Nanobody mutations against a PepSY domain-containing protein

The target is a PepSY domain-containing protein from Rhizobiaceae: MPATRILASGAMLAALASPALADEINMTPAITKTLTAAIRANDFECPVAKMAWTKEPTARGSIFKVRCGPDDGTGDVFVFAYRVTLTPSERLIVEEWE

The starting binder is a nanobody, with residues numbered sequentially along the chain: QVQLVESGGGLVQTGGSLRLSCAASGRTSSIYAMGWFRQAPGKEREFVSSIRLSDGRTFYANSVKGRFTISRDNAKNTVYLQMNSLKAEDTAVYYCAAAQFAPGDYSNEELYNYWGQGTQVTVSS

Predicted starting complex, target first:
Amino acid sequence: MPATRILASGAMLAALASPALADEINMTPAITKTLTAAIRANDFECPVAKMAWTKEPTARGSIFKVRCGPDDGTGDVFVFAYRVTLTPSERLIVEEWE
Amino acid sequence: QVQLVESGGGLVQTGGSLRLSCAASGRTSSIYAMGWFRQAPGKEREFVSSIRLSDGRTFYANSVKGRFTISRDNAKNTVYLQMNSLKAEDTAVYYCAAAQFAPGDYSNEELYNYWGQGTQVTVSS
């Protein structure tokens, strides 16, 4: 299995698929700018990062579910999400959330 | 929500010591780093020290290295700032802060999404 997929066939990472166990990030302008830039640098569509969630960090790093949306000052978000991983070496890895 | 409550501030003589505490409560499991900032009268708020909660790595402003020590409890809900060899220039309001996402630059206060009310430290000669 590629290391970039959280959900494996026949083995569910239910905690990562369960929004009820995740904490919503209190987004600041600096956090918004950093997440938006990281997502766009990986050639993904992200006018602006609007919402993000995370759980207690693991040995593989901190995983953030990020929803981007139009840069229009609203709370509207796209129906898709991204996985942004802050690794133990503090690199940012961006993938589609699946 | 995360709430941060500082304690331990007060009046101390030059050369003395003081220990600040910051207790985090609420949804604390997603906190990535905790730290201390300070603001002296008429000055901008400045970074003092921080600790990454996953591995306990610490970071210090140059002005406090060797004199201040940041640490945490086993539950990672409380951080401490041991301040030794205090000088008049250490007089300030000290703020506890917590960050849920902080890649790389722990001195950037804009990445800290939760703040305490502050505690006054006064160093007299």

All the structures here, and all the changes in binding, come from prediction and not from experiment.

Step 1. We begin in the binder's CDR3 with Q100L. The glutamine lies against I25 of the target and hydrogen bonds to the backbone of the target's N26. The calculation strongly disfavors this mutation, so the starting design remains the parent. The model cannot place the mutant on the target with confidence, which leaves us no new contacts to inspect. Leucine is similar in size but has no amide, so the hydrogen bond to that target loop probably matters.

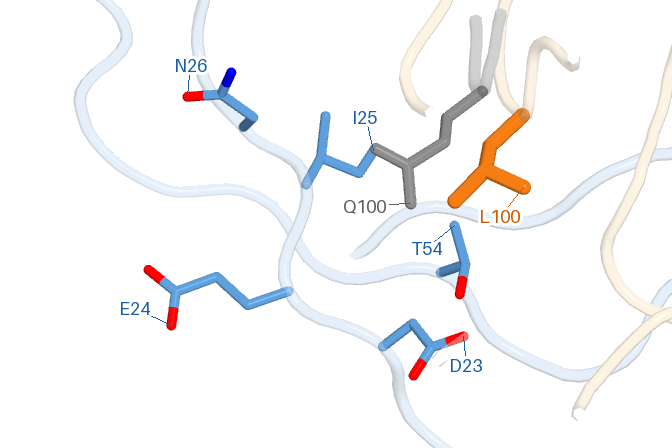
Q100L, with the old side chain in gray, the new one in orange, and target residues D23, E24, I25, N26 and T54 in blue. Here and below, any dashes link polar atoms that lie close in one sampled model; the discussion ignores those that don't recur across predictions.

Step 2. Further along CDR3 we try Y106R. The tyrosine leans on the target's E90 and hydrogen bonds to it. This one comes out ahead in the prediction and becomes the parent. R106 forms a salt bridge with E90, and the likely gain is that a positive charge complements the carboxylate better than a neutral hydroxyl does. Other contacts shift too: the binder's R52 gains a hydrogen bond to the backbone of the target's P88, while the binder's S30 gives up its bond to the target's D23.

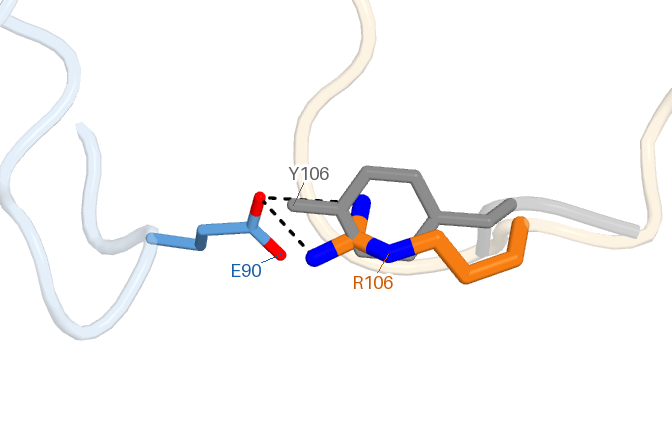
Y106R, shown with the target's E90.

Step 3. Now consider F101L, also in CDR3. The phenylalanine sits in a largely hydrophobic pocket of the target, with helix residues I31, T34 and L35 on one side and strand residues F64, L86 and L92 on the other. By the model, the mutant is far less likely to bind, and we keep the parent. No reliable bound structure emerges. Leucine is hydrophobic too, which suggests that the pocket also needs the reach and flat shape of the ring.

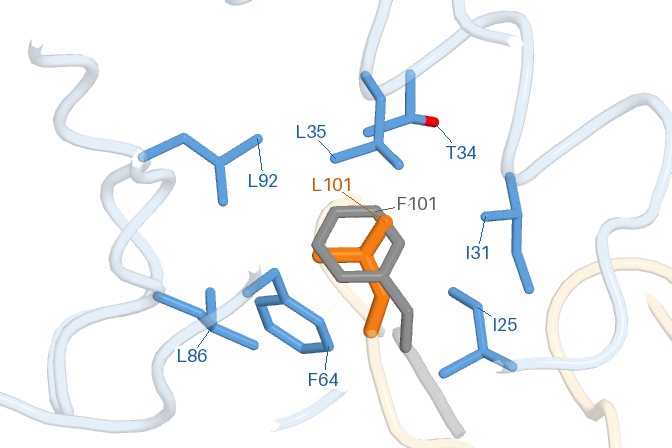
F101L amid target residues I25, I31, T34, L35, F64, L86 and L92.

Step 4. We move to CDR1 for S30M. In the parent, this serine rests against T54, on a strand of the target. The mutation is disfavored by the calculation and is dropped. The methionine lies against the target's D23 instead. A long nonpolar side chain may be a poor neighbor for an aspartate, but the contacts offer no firm explanation.

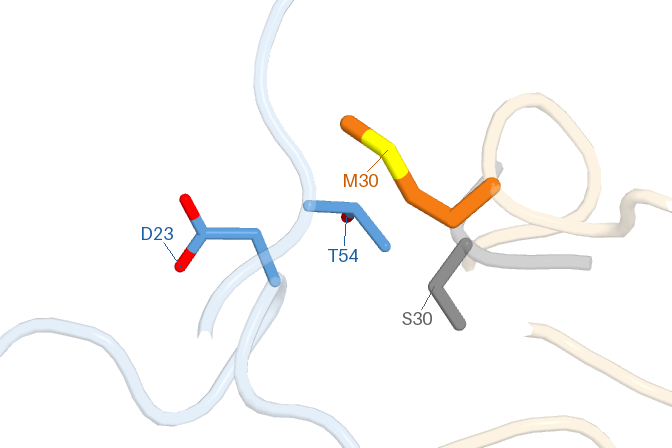
S30M beside the target's D23 and T54.

Step 5. At the end of CDR3 comes Y114K, replacing a tyrosine that lies against the target's N26. It falls far behind in the prediction, and the parent stands. The lysine only grazes N26, although the binder's neighboring N113 picks up a contact with the target's I31. A flexible, charged chain may be a poor substitute for a broad ring, either against the target or in supporting CDR3 itself.

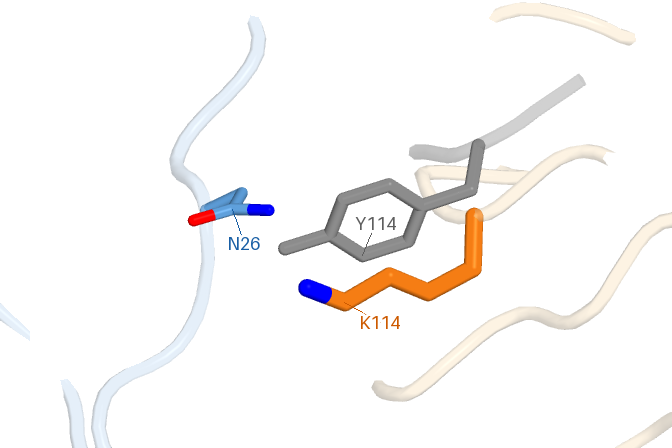
Y114K next to the target's N26.

Step 6. Here two CDR3 mutations arrive together, P103A/N113D. The proline touches the target's L92, and the asparagine hydrogen bonds to the backbone of the target's N26. The pair is strongly disfavored by the calculation, and neither is kept. The model settles on no trustworthy arrangement of the complex. Alanine could loosen a loop that proline holds rigid, and aspartate lacks the side-chain NH that asparagine can offer a backbone carbonyl. Either could be responsible.

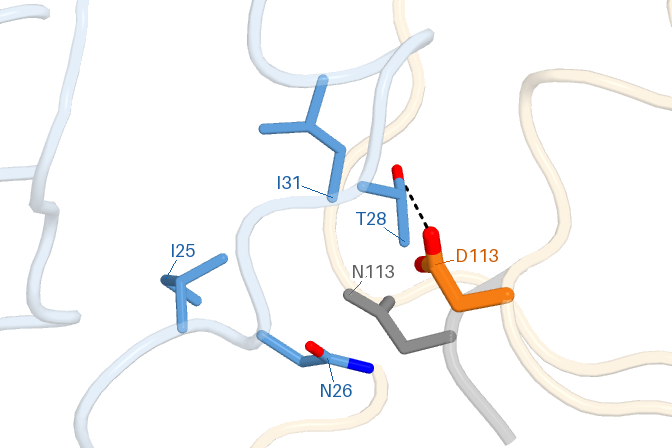
N113D with target residues I25, N26, T28 and I31.

Step 7. Next is S30I/Y114W, which enlarges both the binder serine against the target's T54 and the binder tyrosine against the target's N26. This design is much less likely to bind, by the model, and we set it aside. Its placement on the target is too uncertain to read. Extra bulk might be hard to accommodate at either site, but we cannot divide the blame.

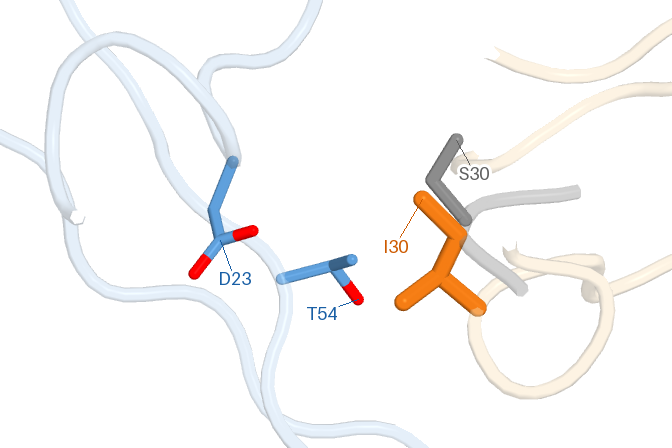
S30I near the target's D23 and T54.

Step 8. We turn to S54I/L111F. The binder's S54, in CDR2, has no lasting contact with the target, while L111, in CDR3, lies on A30 and I31 of the target's helix. The calculation favors the pair, and both mutations pass into the new parent. F111 keeps the leucine's contacts and extends to the target's T34, while I54 just brushes the target's P57 and S62. Fuller coverage of the helix by the ring is a plausible reason, though neither mutation is tested alone.

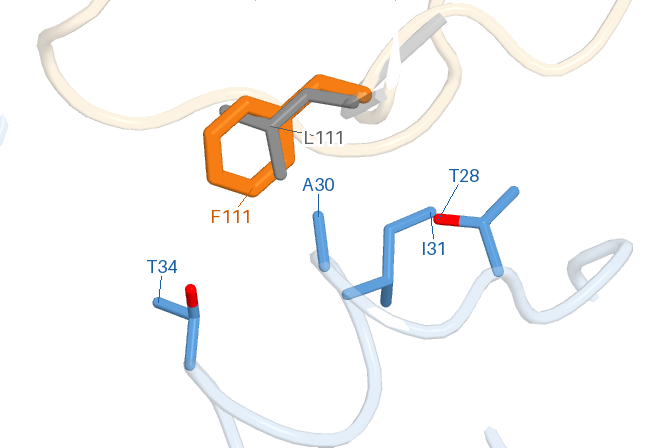
L111F with target residues T28, A30, I31 and T34.

Step 9. N113Q lengthens by one carbon the binder side chain that hydrogen bonds to the backbone of the target's N26. The prediction comes out about level, so the parent is unchanged. Glutamine preserves the hydrogen bond and adds contact with the target's T28 and I31. Elsewhere, the binder's R52 and I54 settle against the target's P88 and P57, respectively. Either amide seems able to serve here, and the added contacts bring no evident predicted gain.

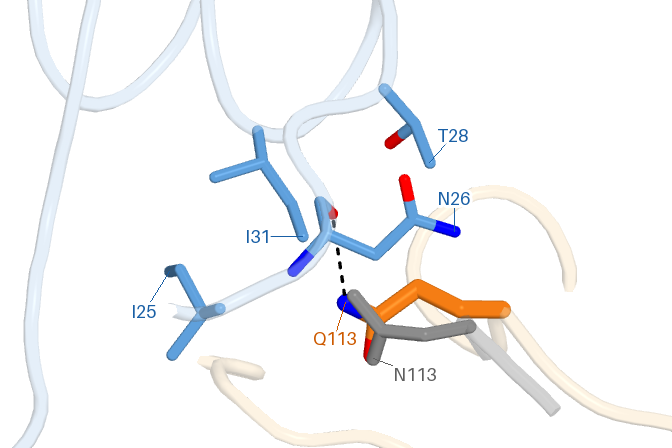
N113Q among the target's I25, N26, T28 and I31.

Step 10. Now we take Y32H/F111Y. In CDR1, Y32 touches the target's L86 and hydrogen bonds to its E90, while F111 covers the target's A30, I31 and T34. The design comes out far behind in the prediction and is discarded. H32 still touches L86 but loses the bond to E90. Y111 stays on A30 and I31, and now meets T34 through a hydrogen bond. The binder's F101 also loses touch with L86. The shorter histidine, or a hydroxyl on a mostly nonpolar patch of helix, could each be costly.

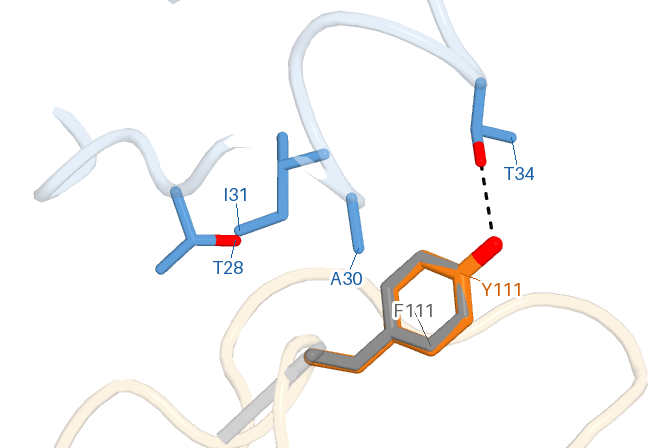
F111Y alongside the target's T28, A30, I31 and T34.

Step 11. The same histidine gets a different partner in Y32H/Y114H. Y32 again starts on the target's L86 and E90, whereas Y114 by now only skims the target's N26. By the model, this pair is less likely to bind, and the parent stays. H32 retains only L86, and H114 makes no consistent contact. In CDR3, F101 comes away from the target's L86, P103 from its L92, and the backbone of G104 from its E90. Both designs carrying H32 lose the contact between F101 and L86, hinting that the tyrosine helps seat CDR3, although Y32H is never isolated.

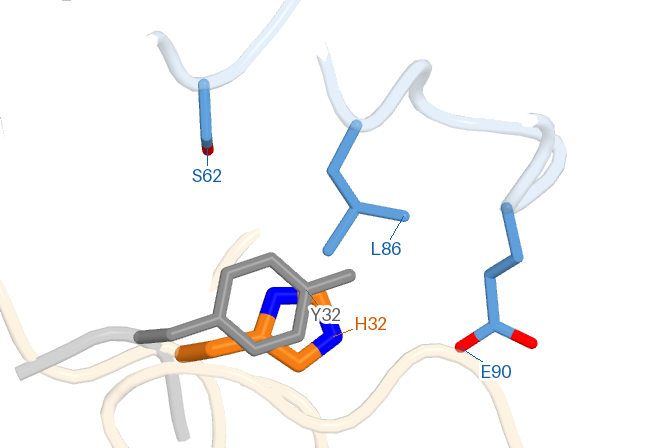
Y32H with the target's S62, L86 and E90.

Step 12. We return to neighboring CDR3 residues with Q100V/F101Y. The glutamine touches the target's I25 and bonds to its N26 backbone, and the phenylalanine fills the pocket between helix and strands. The calculation comes down heavily against the pair, so neither goes forward. V100 touches the target's I25 and T54 but makes no hydrogen bond. Y101 hydrogen bonds to the target's T34 and keeps I31, L35 and F64, yet loses L86 and L92. The missing amide and the added hydroxyl are both reasonable suspects.

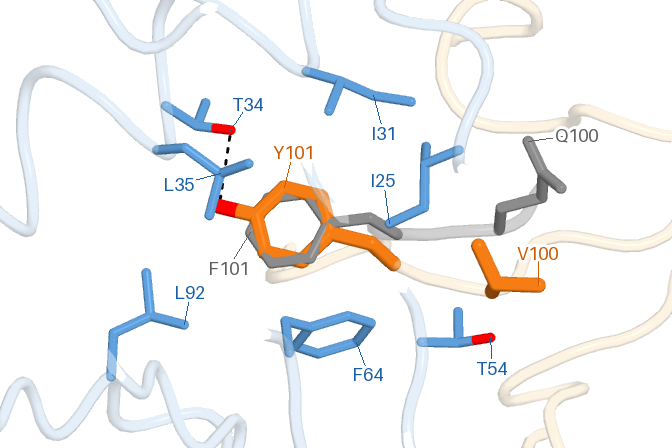
Q100V/F101Y with target residues I25, I31, T34, L35, T54, F64 and L92.

Step 13. F101W/R106S puts a larger ring in place of the pocket phenylalanine and replaces the arginine that pairs with the target's E90. The result is far less likely to bind, by the model, and we stay with the parent. There is no dependable complex to examine. Tryptophan may overfill the pocket, and serine cannot form the salt bridge, so either change could account for this.

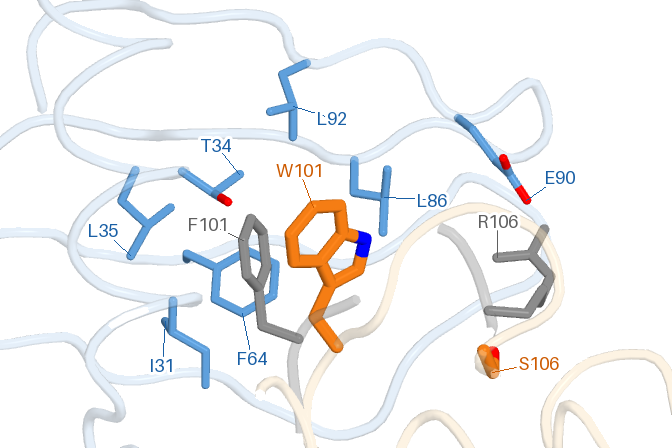
F101W/R106S with target residues I31, T34, L35, F64, L86, E90 and L92.

Step 14. With F101I, the only change is to the ring that spans the target's pocket from I31 across to L92. The mutant lands well behind in the prediction and is not retained. Isoleucine reaches the target's I31, L35 and F64 but misses T34, L86 and L92, and the binder's G104 loses its backbone hydrogen bond to the target's E90. As with leucine, a smaller branched side chain apparently cannot bridge the whole pocket.

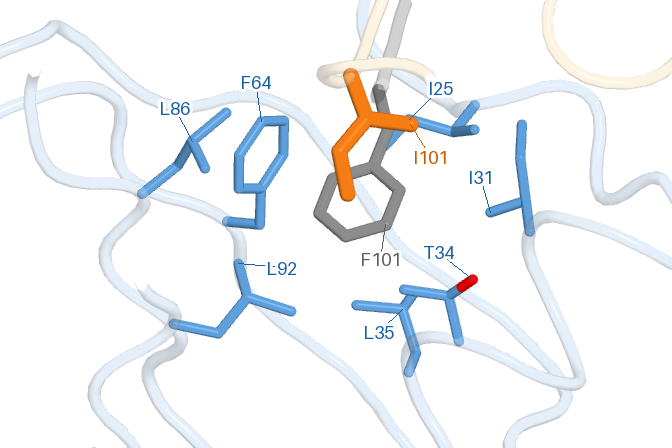
F101I among target residues I25, I31, T34, L35, F64, L86 and L92.

Step 15. F101G removes the side chain from that same pocket altogether. It is strongly disfavored by the calculation, and the parent holds. Glycine makes only glancing contact with the target's I25, L35 and F64. The binder's Q1 finds backbone hydrogen bonds to the target's A22 and E24, but the binder's R52, Q100 and G104 all lose hydrogen bonds. We can infer that the ring both fills the pocket and positions the polar contacts around it.

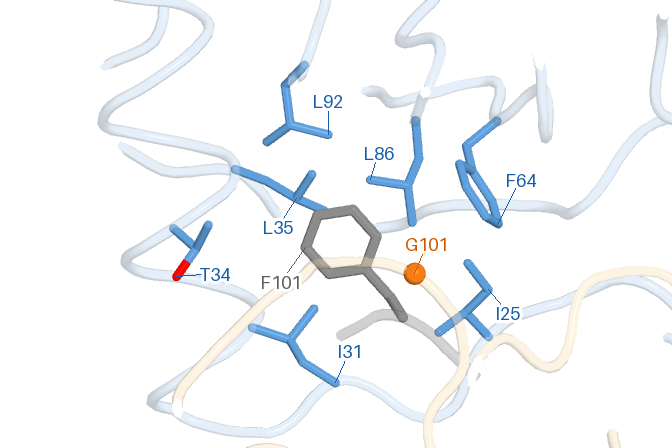
F101G with the target's I25, I31, T34, L35, F64, L86 and L92.

Step 16. We now try R52K/N113Q. In CDR2, R52 hydrogen bonds to the backbone of the target's P88 and forms a salt bridge with its E90, while N113 bonds to the target's N26 backbone. The pair comes out ahead in the prediction and becomes the parent. Q113 keeps that bond and touches the target's I31. K52 only brushes the target's T87, P88 and E90, but the binder's R57 takes over both of the old arginine's interactions. The binder's I54 rests on the target's P57, and Y32 loses its bond to E90. Since N113Q alone was neutral on the same parent, R52K probably makes the difference, alone or in combination, perhaps by letting R57 move in.

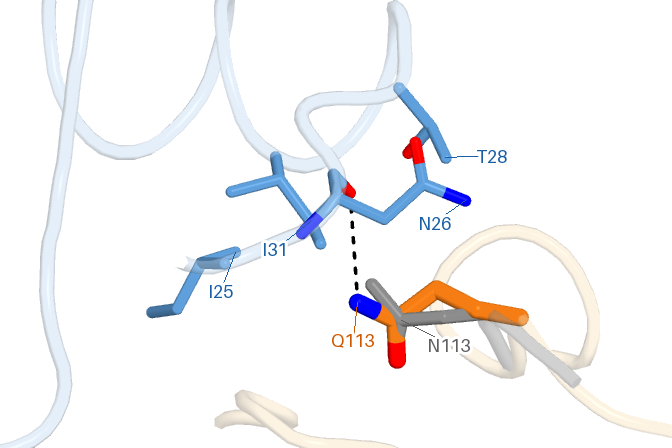
N113Q shown with target residues I25, N26, T28 and I31.

The best design overall carries R52K/S54I/Y106R/L111F/N113Q. It is far ahead of the starting nanobody in the prediction, with a confidently modelled interface.

Its sequence is: QVQLVESGGGLVQTGGSLRLSCAASGRTSSIYAMGWFRQAPGKEREFVSSIKLIDGRTFYANSVKGRFTISRDNAKNTVYLQMNSLKAEDTAVYYCAAAQFAPGDRSNEEFYQYWGQGTQVTVSS

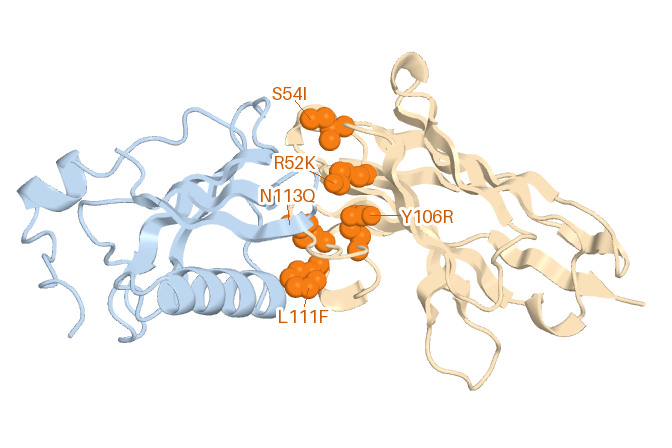
The whole final complex, with the target in pale blue, the binder in pale orange, and side chains that differ from the start as orange spheres.

So what does this target want? Above all, the predictions favor phenylalanine at binder position 101, in the pocket formed by the target's I31, T34, L35, F64, L86 and L92. They favor positive charge at the target's E90, supplied by the binder's R106 and, with lysine at 52, by R57. Along the target's loop at N26, they favor amides that can bond to the backbone: glutamine at binder position 100, and asparagine or glutamine at 113. Phenylalanine at 111 on the target's helix and isoleucine at 54 by the target's P57 are favored as a pair.

The predictions argue against shrinking the ring at binder position 101, or putting leucine at 100, methionine at 30 or lysine at 114. With less certainty, since these mutations come only in pairs, they also discourage tyrosine or tryptophan at 101, histidine at 32, tyrosine at 111 and aspartate at 113.